The target is the chaperone modulatory protein CbpM from Alphaproteobacteria.

Target sequence: MARTLAEVVATTEVAENDVVAWVEQRWVLPSEQDDQWLFDDADVARVSLIQELREDMDVNDDAMPVVLKLLDQVYGLRAALQEMQEAVQSLPEEHRQALQDRVQDVLRRHGQG

Starting antibody Fv, numbered sequentially along each chain: VH: QVQLQESGPGLVKPSETLSLTCTVSGFSRPPKRIHWVRQAPGKGLEWLGVIRSSGKALYNTPFTSRLTISVDTSKNQFSLKLSSVTAADTAVYYCARYLVLETDHWGQGTLVTVSS VL: EIVLTQSPDFQSVTPKEKVTITCRASQSNGSDYHWYQQKPDQSPKLLIKHTFILESGIPSRFSGSGSGTDFTLTINSLEAEDAATYYCQQSFASRTTFGQGTKLEIK

Predicted structure:
């Protein structure tokens, strides 16, 4: 569902000036049609995420583009991992369990630091 | 450690206002975003709304006319008021903090019974 | 508004069996889905975040999968302690939706 700026403001209750600034900074990338920005659901989720990072995690404007770039990389890696897990489901059970255990071990080591 | 704790009267008369407080502790900075969720006996979880750092709240649609969620930053307290209660509002009420990138924190819940 | 419909509503299960619980969204909005476990008289406990990421301390017999409008929680070898009610959840624009819940009981 595509939304106008006014609709995004109404839905998220993020100040219009902030949403405009974030689009101009390219932190949010809506499509453009007839000189009007159109935000899909992913764009609205992005607006809400930026608000959460700013307000609840105290990410300032200088850090925001770095954090967003890192999150994009994390989301890309999560998507790749999800696809690998789904592909593994076609393997024989013994091979599937061994590979899943290896993946979980790697995640535990890196999640603990 | 981070803790959320609900408090308020356990019994509320019909047509009156249910009033609850969520006290947060253990954060390095007071959180500004708290969700309220309730659960009627034997029923599922029902999201009521969220308060944000601006002091503005978002409400689940059925509650927009009766529900007020607020924060008192000087006391690190989040409040819920539900007006014109009926027996259908009997539930365990939770406050919770959950963010996309962080693990959840939930209060223990407080039972509020609406009865004469 | 998005509605999350879980299946089944309840299931009586023998220990050591594989259990599958599904969550279907009325429409796709690209949101991540999360799974909670709730035992009687307890607060909900987050099991899985972002569709398939186990929370710290959650046993590896739990797993999640799915995309689009169809999401699944799997318990690979049910333990007696897993008797509980399970909820799927998603948030969009700071608004939260829960599924109606799935109650698992031990035979």
């Amino acid at each position: 569902m595509a939304r106008t700026l006014a609709e995004v403001v109404a839905t998220t209750e993020v100040a219009e000036n902030d949403v405009v600034a974030w689009v101009e900074q390219r932190w949010v990338l809506p499509s453009e049609q007839d000189d009007q920005w159109l935000f899909d659901d992913a764009d609205v989720a992005r607006v809400s995420l930026i608000q959460e990072l700013r307000e609840d995690m105290d990410v300032n404007d200088d850090a925001m583009p770095v954090v967003l770039k890192l999150l994009d990389q994390v989301y890309g890696l999560r998507a790749a991992l999800q696809e690998m897990q789904e592909a593994v489901q076609s393997l024989p059970e013994e091979h599937r369990q061994a590979l899943q255990d290896r993946v979980q071990d790697v995640l535990r080591r890196h999640g603990q630091g | 450690q981070v803790q959320l704790q609900e408090s308020g009267p356990g019994l509320v008369k019909p047509s009156e206002t249910l009033s609850l407080t969520c006290t947060v502790s253990g954060f390095s900075r007071p959180p500004k975003r708290i969700h309220w969720v309730r659960q009627a006996p034997g029923k599922g979880l029902e999201w009521l709304g969220v308060i944000r750092s601006s002091g503005k709240a978002l409400y689940n649609t059925p509650f927009t006319s009766r529900l007020t969620i607020s924060v008192d930053t000087s006391k690190n307290q989040f409040s819920l008021k539900l007006s014109s209660v009926t027996a259908a509002d009997t539930a365990v009420y939770y406050c919770a903090r959950y963010l996309v990138l962080e693990t959840d924190h939930w209060g223990q819940g407080t039972l509020v019974t609406v009865s004469s | 508004e998005i509605v999350l419909t879980q299946s089944p509503d309840f299931q009586s299960v023998t220990p050591k069996e594989k259990v599958t619980i599904t969550c279907r969204a009325s429409q796709s909005n690209g949101s991540d889905y999360h799974w909670y476990q709730q035992k009687p008289d307890q607060s909900p406990k987050l099991l899985i975040k972002h569709t398939f990421i186990l929370e710290s301390g959650i046993p590896s017999r739990f797993s999640g999968s799915g995309s689009g409008t169809d999401f699944t929680l799997t318990i690979n070898s049910l333990e007696a302690e897993d008797a509980a009610t399970y909820y799927c959840q998603q948030s969009f624009a700071s608004r939260t939706t829960f599924g109606q819940g799935t109650k698992l009981e031990i035979k």

All structures and outcomes described here are computed predictions that have not been checked by experiment.

Is any binding penalty predicted from heavy-chain R97I and E102F with light-chain S28H? Yes, a large one. In the starting baseline, heavy-chain Arg97 hydrogen-bonds to the backbone of target Asp56, heavy-chain Glu102 rests against target Met57, and light-chain Ser28 grazes target Asp41. The candidate cannot be placed reliably on the target, so no single mutation can be blamed.

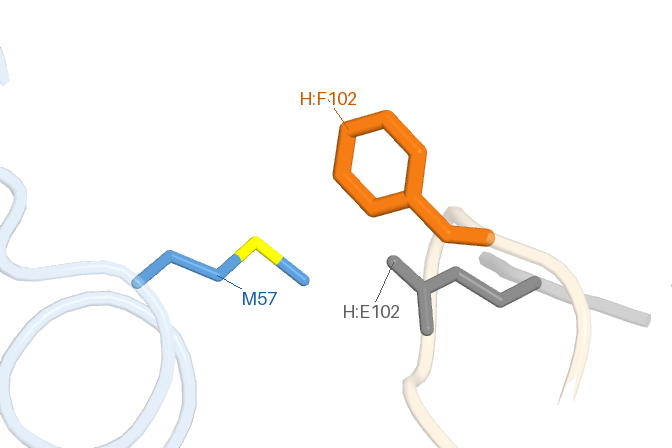
Heavy-chain E102F is shown near target Met57, with the old side chain gray, the new one orange and the target blue. Dashes in these pictures mark polar contacts in a single prediction; the text goes by what most predictions agree on, which may be fewer bonds.

Would light-chain A93Y be worth keeping? No, predicted binding declines. The alanine lightly brushes target Thr11, Thr12, Val44 and Ser48. Tyrosine presses against the threonines and valine, but neighbouring light-chain Phe92 loses contact with target Asp41, suggesting that the extra bulk displaces the loop.

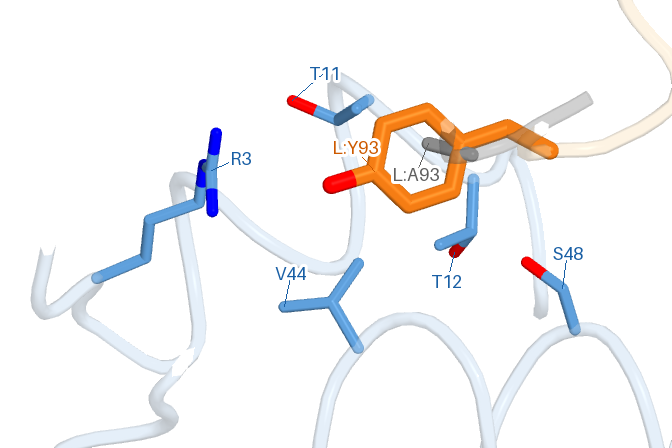
Light-chain A93Y is shown with target Arg3, Thr11, Thr12, Val44 and Ser48.

Does heavy-chain K32R with light-chain S94G strengthen binding? Yes, stronger binding is predicted, and this candidate becomes the baseline. The lysine only skims target Asp56, whereas arginine hydrogen-bonds to the backbone of target Glu55 and forms a salt bridge with Asp58. Glycine gives up the serine's faint contacts, while light-chain Ala93 settles against target Thr11. Arginine suits this acidic patch, but either mutation could explain the gain.

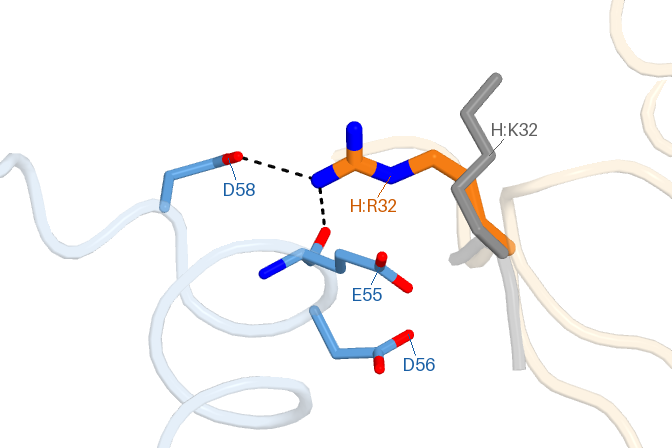
Heavy-chain K32R is shown with target Glu55, Asp56 and Asp58.

Would heavy-chain R52H make the antibody bind more tightly or more loosely? Much more loosely, by prediction. The arginine pairs with target Glu13 and hydrogen-bonds to the backbone of Thr12. Histidine, shorter and mostly uncharged, bonds to the backbone of target Glu55 instead. Light-chain Asn29 and Phe92 also lose contact with target Asp41, hinting at a wider shift.

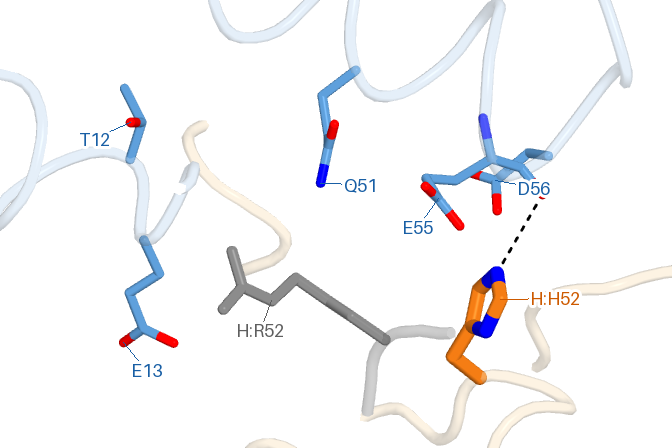
Heavy-chain R52H is shown with target Thr12, Glu13 and Glu55.

Is heavy-chain R32K with light-chain N29D affinity-enhancing, affinity-reducing or affinity-neutral? Affinity-reducing, as modelled. Lysine loses the arginine's bonds to target Glu55 and Asp58. The asparagine rests against target Asp41, which aspartate scarcely reaches, perhaps because like charges repel. The two effects cannot be separated.

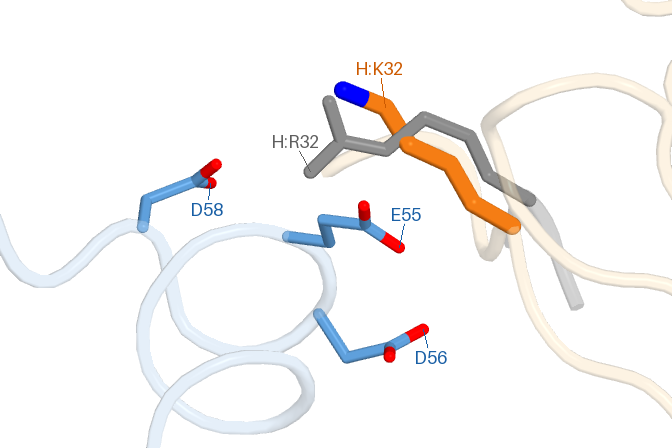
Heavy-chain R32K is shown with target Glu55, Asp56 and Asp58.

Is there a binding penalty from heavy-chain R97Y with light-chain N29R and F92R? Yes, a large one is predicted. In the baseline, heavy-chain Arg97 grazes target Asp56, light-chain Asn29 touches target Asp41, and light-chain Phe92 lies across target Arg3, Asp41 and Val44. Losing that aromatic ring may matter, but the candidate yields no dependable arrangement to inspect.

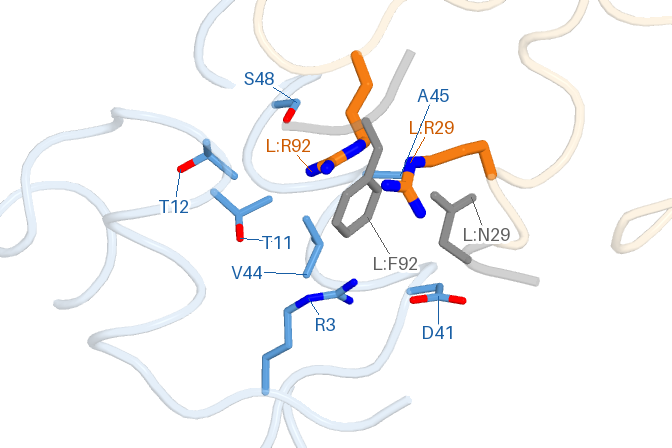
Light-chain F92R and N29R are shown with target Arg3, Asp41 and Val44.

Would heavy-chain R29L, R32K and E102D be worth keeping? Not especially; predicted binding barely changes. Leucine gives up heavy-chain Arg29's bonds to target Asp56 and Asp58, and aspartate loses a faint contact with target Met57. Here heavy-chain Lys32 keeps the bonds to target Glu55 and Asp58, which may cushion those losses.

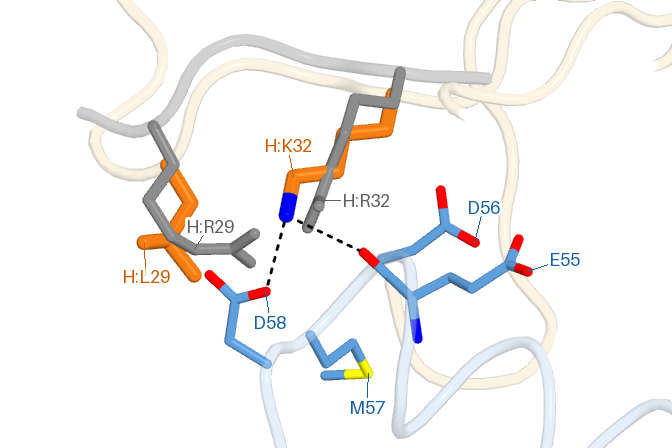
Heavy-chain R32K and R29L are shown with target Glu55, Asp56, Met57 and Asp58.

Do heavy-chain R52Q and L58I bring stronger binding? No, computed binding roughly matches the baseline. Glutamine loses the arginine's bonds to target Thr12 and Glu13, while isoleucine sits against Glu13 as leucine does. That salt bridge therefore looks dispensable, and its loss alone is unlikely to explain the histidine result.

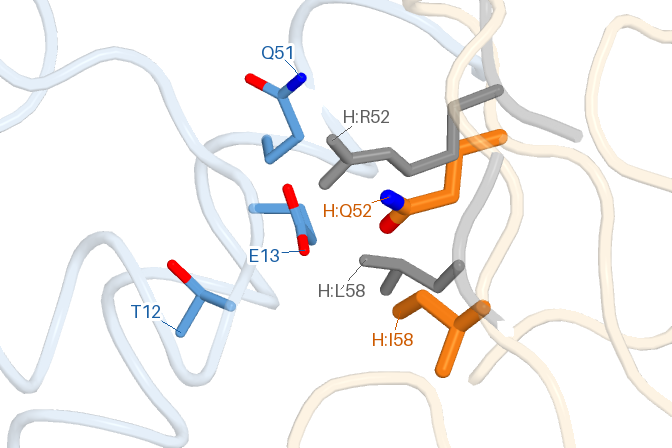
Heavy-chain R52Q and L58I are shown with target Thr12, Glu13 and Gln51.

Does heavy-chain L101F tighten or loosen binding? Neither; the candidate is expected to bind about as well. Leucine touches target Met57 and Leu71, while phenylalanine keeps only Leu71. Elsewhere, heavy-chain Arg97 gains a salt bridge and heavy-chain Arg52 loses one. This nonpolar patch seems to accept either hydrophobic side chain.

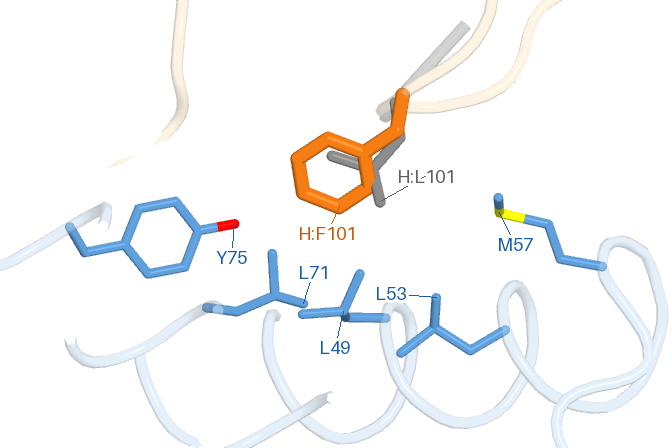
Heavy-chain L101F is shown with target Leu49, Leu53, Met57, Leu71 and Tyr75.

Does light-chain F92Q count as affinity-enhancing, affinity-reducing or affinity-neutral? Strongly affinity-reducing, by prediction. A flexible polar side chain replaces the ring covering target Arg3, Asp41 and Val44, and no reliable complex emerges. Because this mutation comes alone, it points to the ring as an anchor.

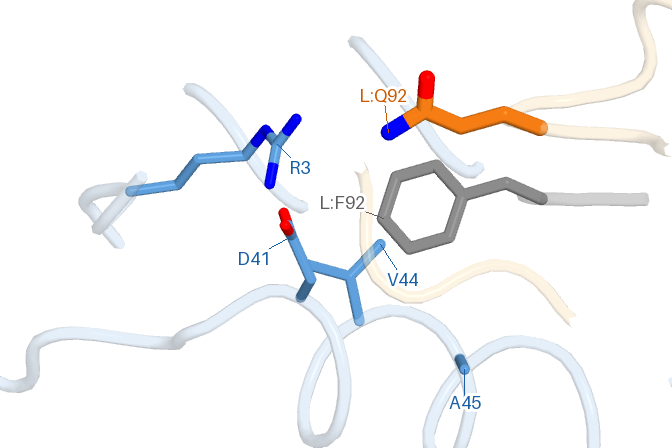
Light-chain F92Q is shown with target Arg3, Asp41, Val44 and Ala45.

Any binding penalty from heavy-chain L99Y? Yes, a penalty is predicted. Both side chains lie against target Asp56, but with tyrosine, heavy-chain Val100 loses its backbone hydrogen bond to target Glu52. Contacts with target Thr11 and Glu13 are also lost, so the larger ring may push the loop out of position.

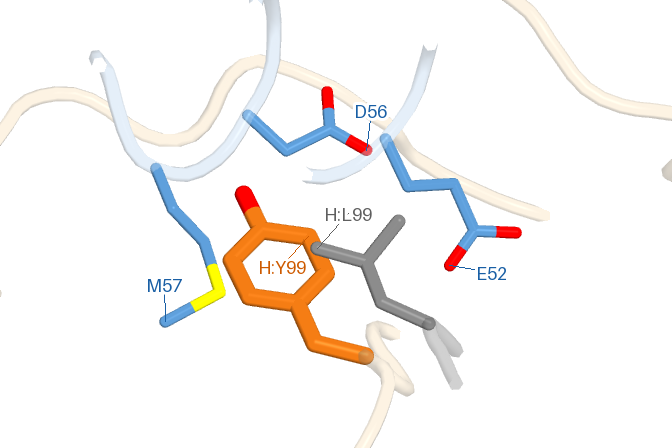
Heavy-chain L99Y is shown with target Glu52, Asp56 and Met57.

If heavy-chain S53G were adopted, would it be worth keeping? Yes, predicted binding improves, making this the new baseline. The serine's hydrogen bond to target Glu55 disappears, and glycine only brushes Glu55 and Asp56. Meanwhile, light-chain Phe52 and Leu54 gain backbone hydrogen bonds to target Gln104, and light-chain Ile53 meets target Arg78. Removing the side chain may let the whole antibody settle differently.

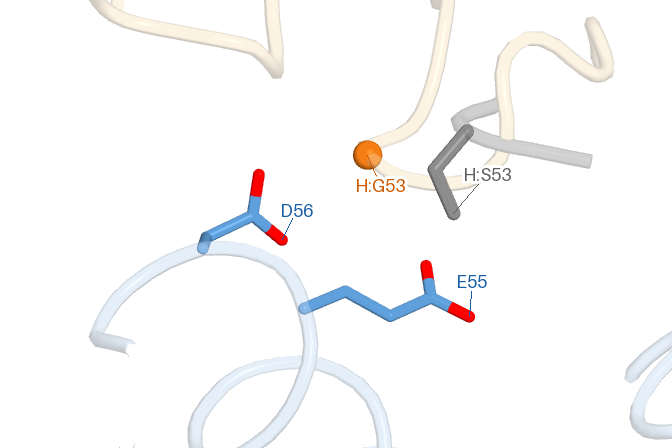
Heavy-chain S53G is shown with target Glu55 and Asp56.

Do heavy-chain R32K and R52F with light-chain R95L strengthen binding? No, modelled binding weakens sharply. Lysine drops the bonds to target Glu55 and Asp58, phenylalanine loses hydrogen bonds to target Thr12, Glu13 and Gln51, and leucine loses a salt bridge to Glu13. Removing so many polar contacts together probably leaves this acidic surface poorly matched.

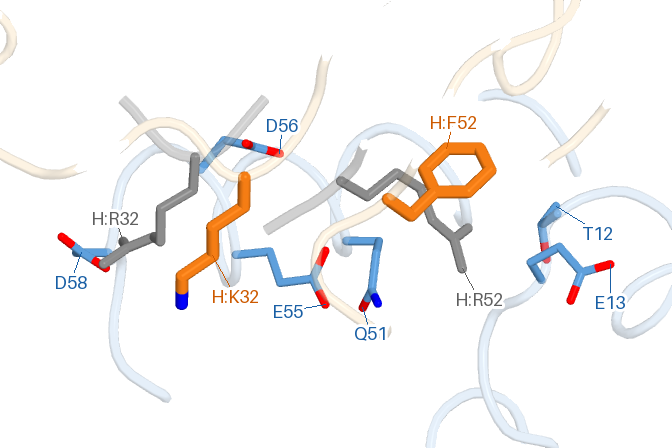
Heavy-chain R52F and R32K are shown with target Thr12, Glu13, Gln51, Glu55 and Asp58.

Would heavy-chain R29F with light-chain S56N and R95K bind more tightly or more loosely? Neither; predicted binding is about the same. Phenylalanine sits more closely against target Met57 and Asp58 than the arginine does. Asparagine loses a faint contact with target Gln112, and lysine loses the salt bridge to target Glu13. A new bridge from light-chain Asp32 to target Arg78 may help balance these losses.

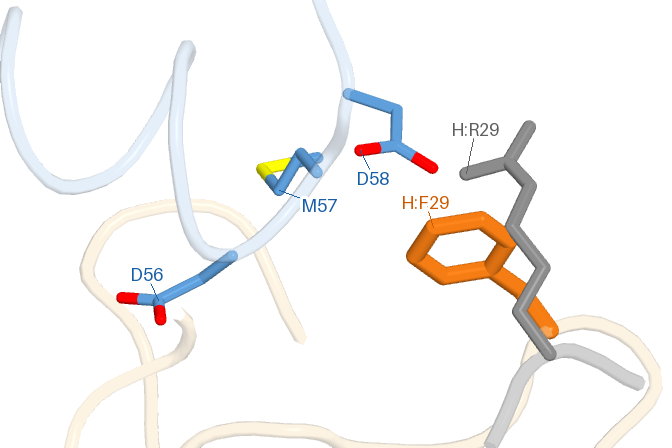
Heavy-chain R29F is shown with target Asp56, Met57 and Asp58.

Are heavy-chain P31V and R32K with light-chain T96L affinity-enhancing, affinity-reducing or affinity-neutral? Affinity-enhancing, as computed, and all three enter the baseline. Lysine keeps the salt bridge to target Asp58 but loses the hydrogen bond to Glu55. Neither of the other positions touches the target steadily, before or after, and heavy-chain Leu101 trades target Met57 for Leu49. These contacts do not clearly explain the gain; altered loop shape is one possibility.

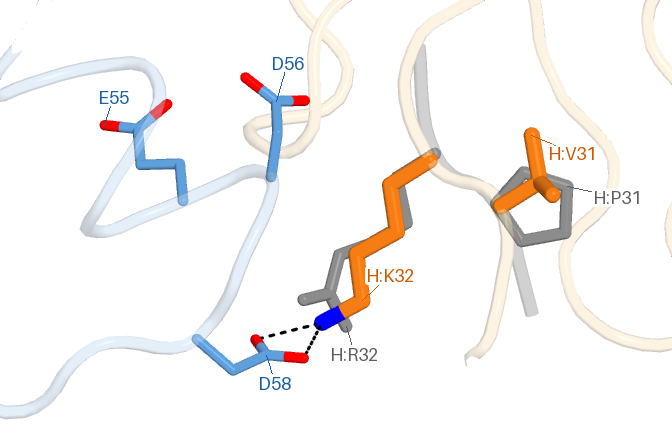
Heavy-chain R32K and P31V are shown with target Glu55, Asp56 and Asp58.

Do heavy-chain R29G and V100R with light-chain F92S carry a binding penalty? Yes, a large one is expected. Glycine loses the contacts with target Met57 and Asp58. The new arginine keeps valine's backbone bond to target Glu52 but leans on Leu49. Serine abandons target Arg3, Asp41 and Val44, a likely contributor given the result for light-chain F92Q.

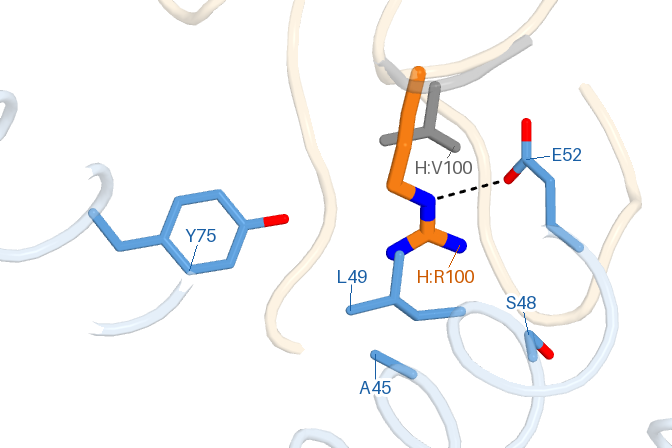
Heavy-chain V100R is shown with target Ala45, Ser48, Leu49, Glu52 and Tyr75.

Would heavy-chain E102Y be worth keeping? No, predicted binding declines. Tyrosine lies against target Met57, which glutamate only grazes, but backbone hydrogen bonds from heavy-chain Ser54 to target Glu55 and from light-chain Gly64 to target Gln85 disappear. The closer local contact may come at the expense of the wider fit.

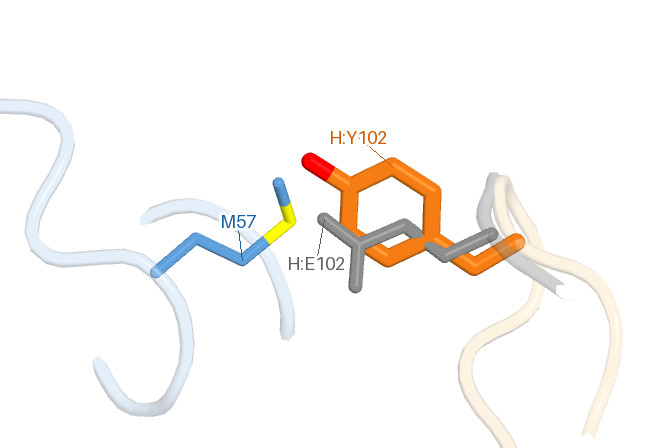
Heavy-chain E102Y is shown with target Met57.

The best candidate overall carries heavy-chain P31V and S53G with light-chain S94G and T96L, while heavy-chain position 32 returns to its original lysine. It is predicted to bind far better than the start, with a confidently modelled interface.

Its sequence: VH: QVQLQESGPGLVKPSETLSLTCTVSGFSRPVKRIHWVRQAPGKGLEWLGVIRGSGKALYNTPFTSRLTISVDTSKNQFSLKLSSVTAADTAVYYCARYLVLETDHWGQGTLVTVSS VL: EIVLTQSPDFQSVTPKEKVTITCRASQSNGSDYHWYQQKPDQSPKLLIKHTFILESGIPSRFSGSGSGTDFTLTINSLEAEDAATYYCQQSFAGRLTFGQGTKLEIK

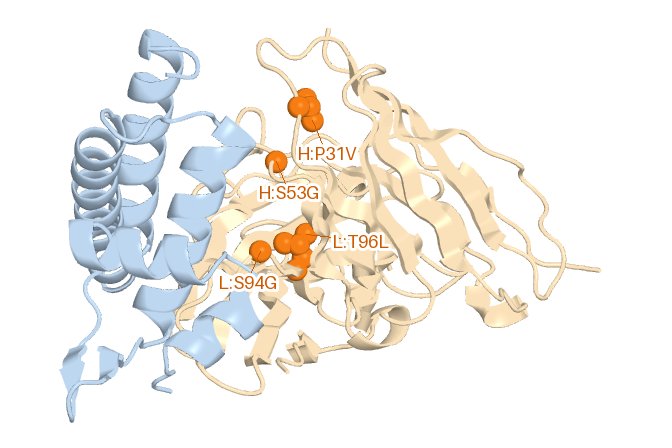
The whole final complex shows the target in pale blue and the antibody in pale orange, with side chains that differ from the start as orange spheres.

Against this target, the predictions most clearly favor phenylalanine at light-chain position 92, covering target Arg3, Asp41 and Val44. They also favor positive charge facing target Asp56 and Asp58, supplied by heavy-chain Arg29, Lys32 and Arg33, although position 29 tolerates hydrophobic replacements in the combinations tried. Heavy-chain position 52 appears to suit arginine or glutamine better than a ring.

The favored interface also sets hydrophobic heavy-chain Leu101 against target Leu49 and Leu71, and keeps the backbone bond from heavy-chain Val100 to target Glu52. Light-chain His50 and Phe52 hold the helix around target Arg78, though neither is tested by mutation.

Finally, the predictions favor small residues at heavy-chain position 53 and light-chain position 93. They argue against polar replacements for light-chain Phe92, against stripping several arginines at once, and against tyrosine at light-chain position 93 or heavy-chain positions 99 and 102, where added bulk comes with lost contacts elsewhere.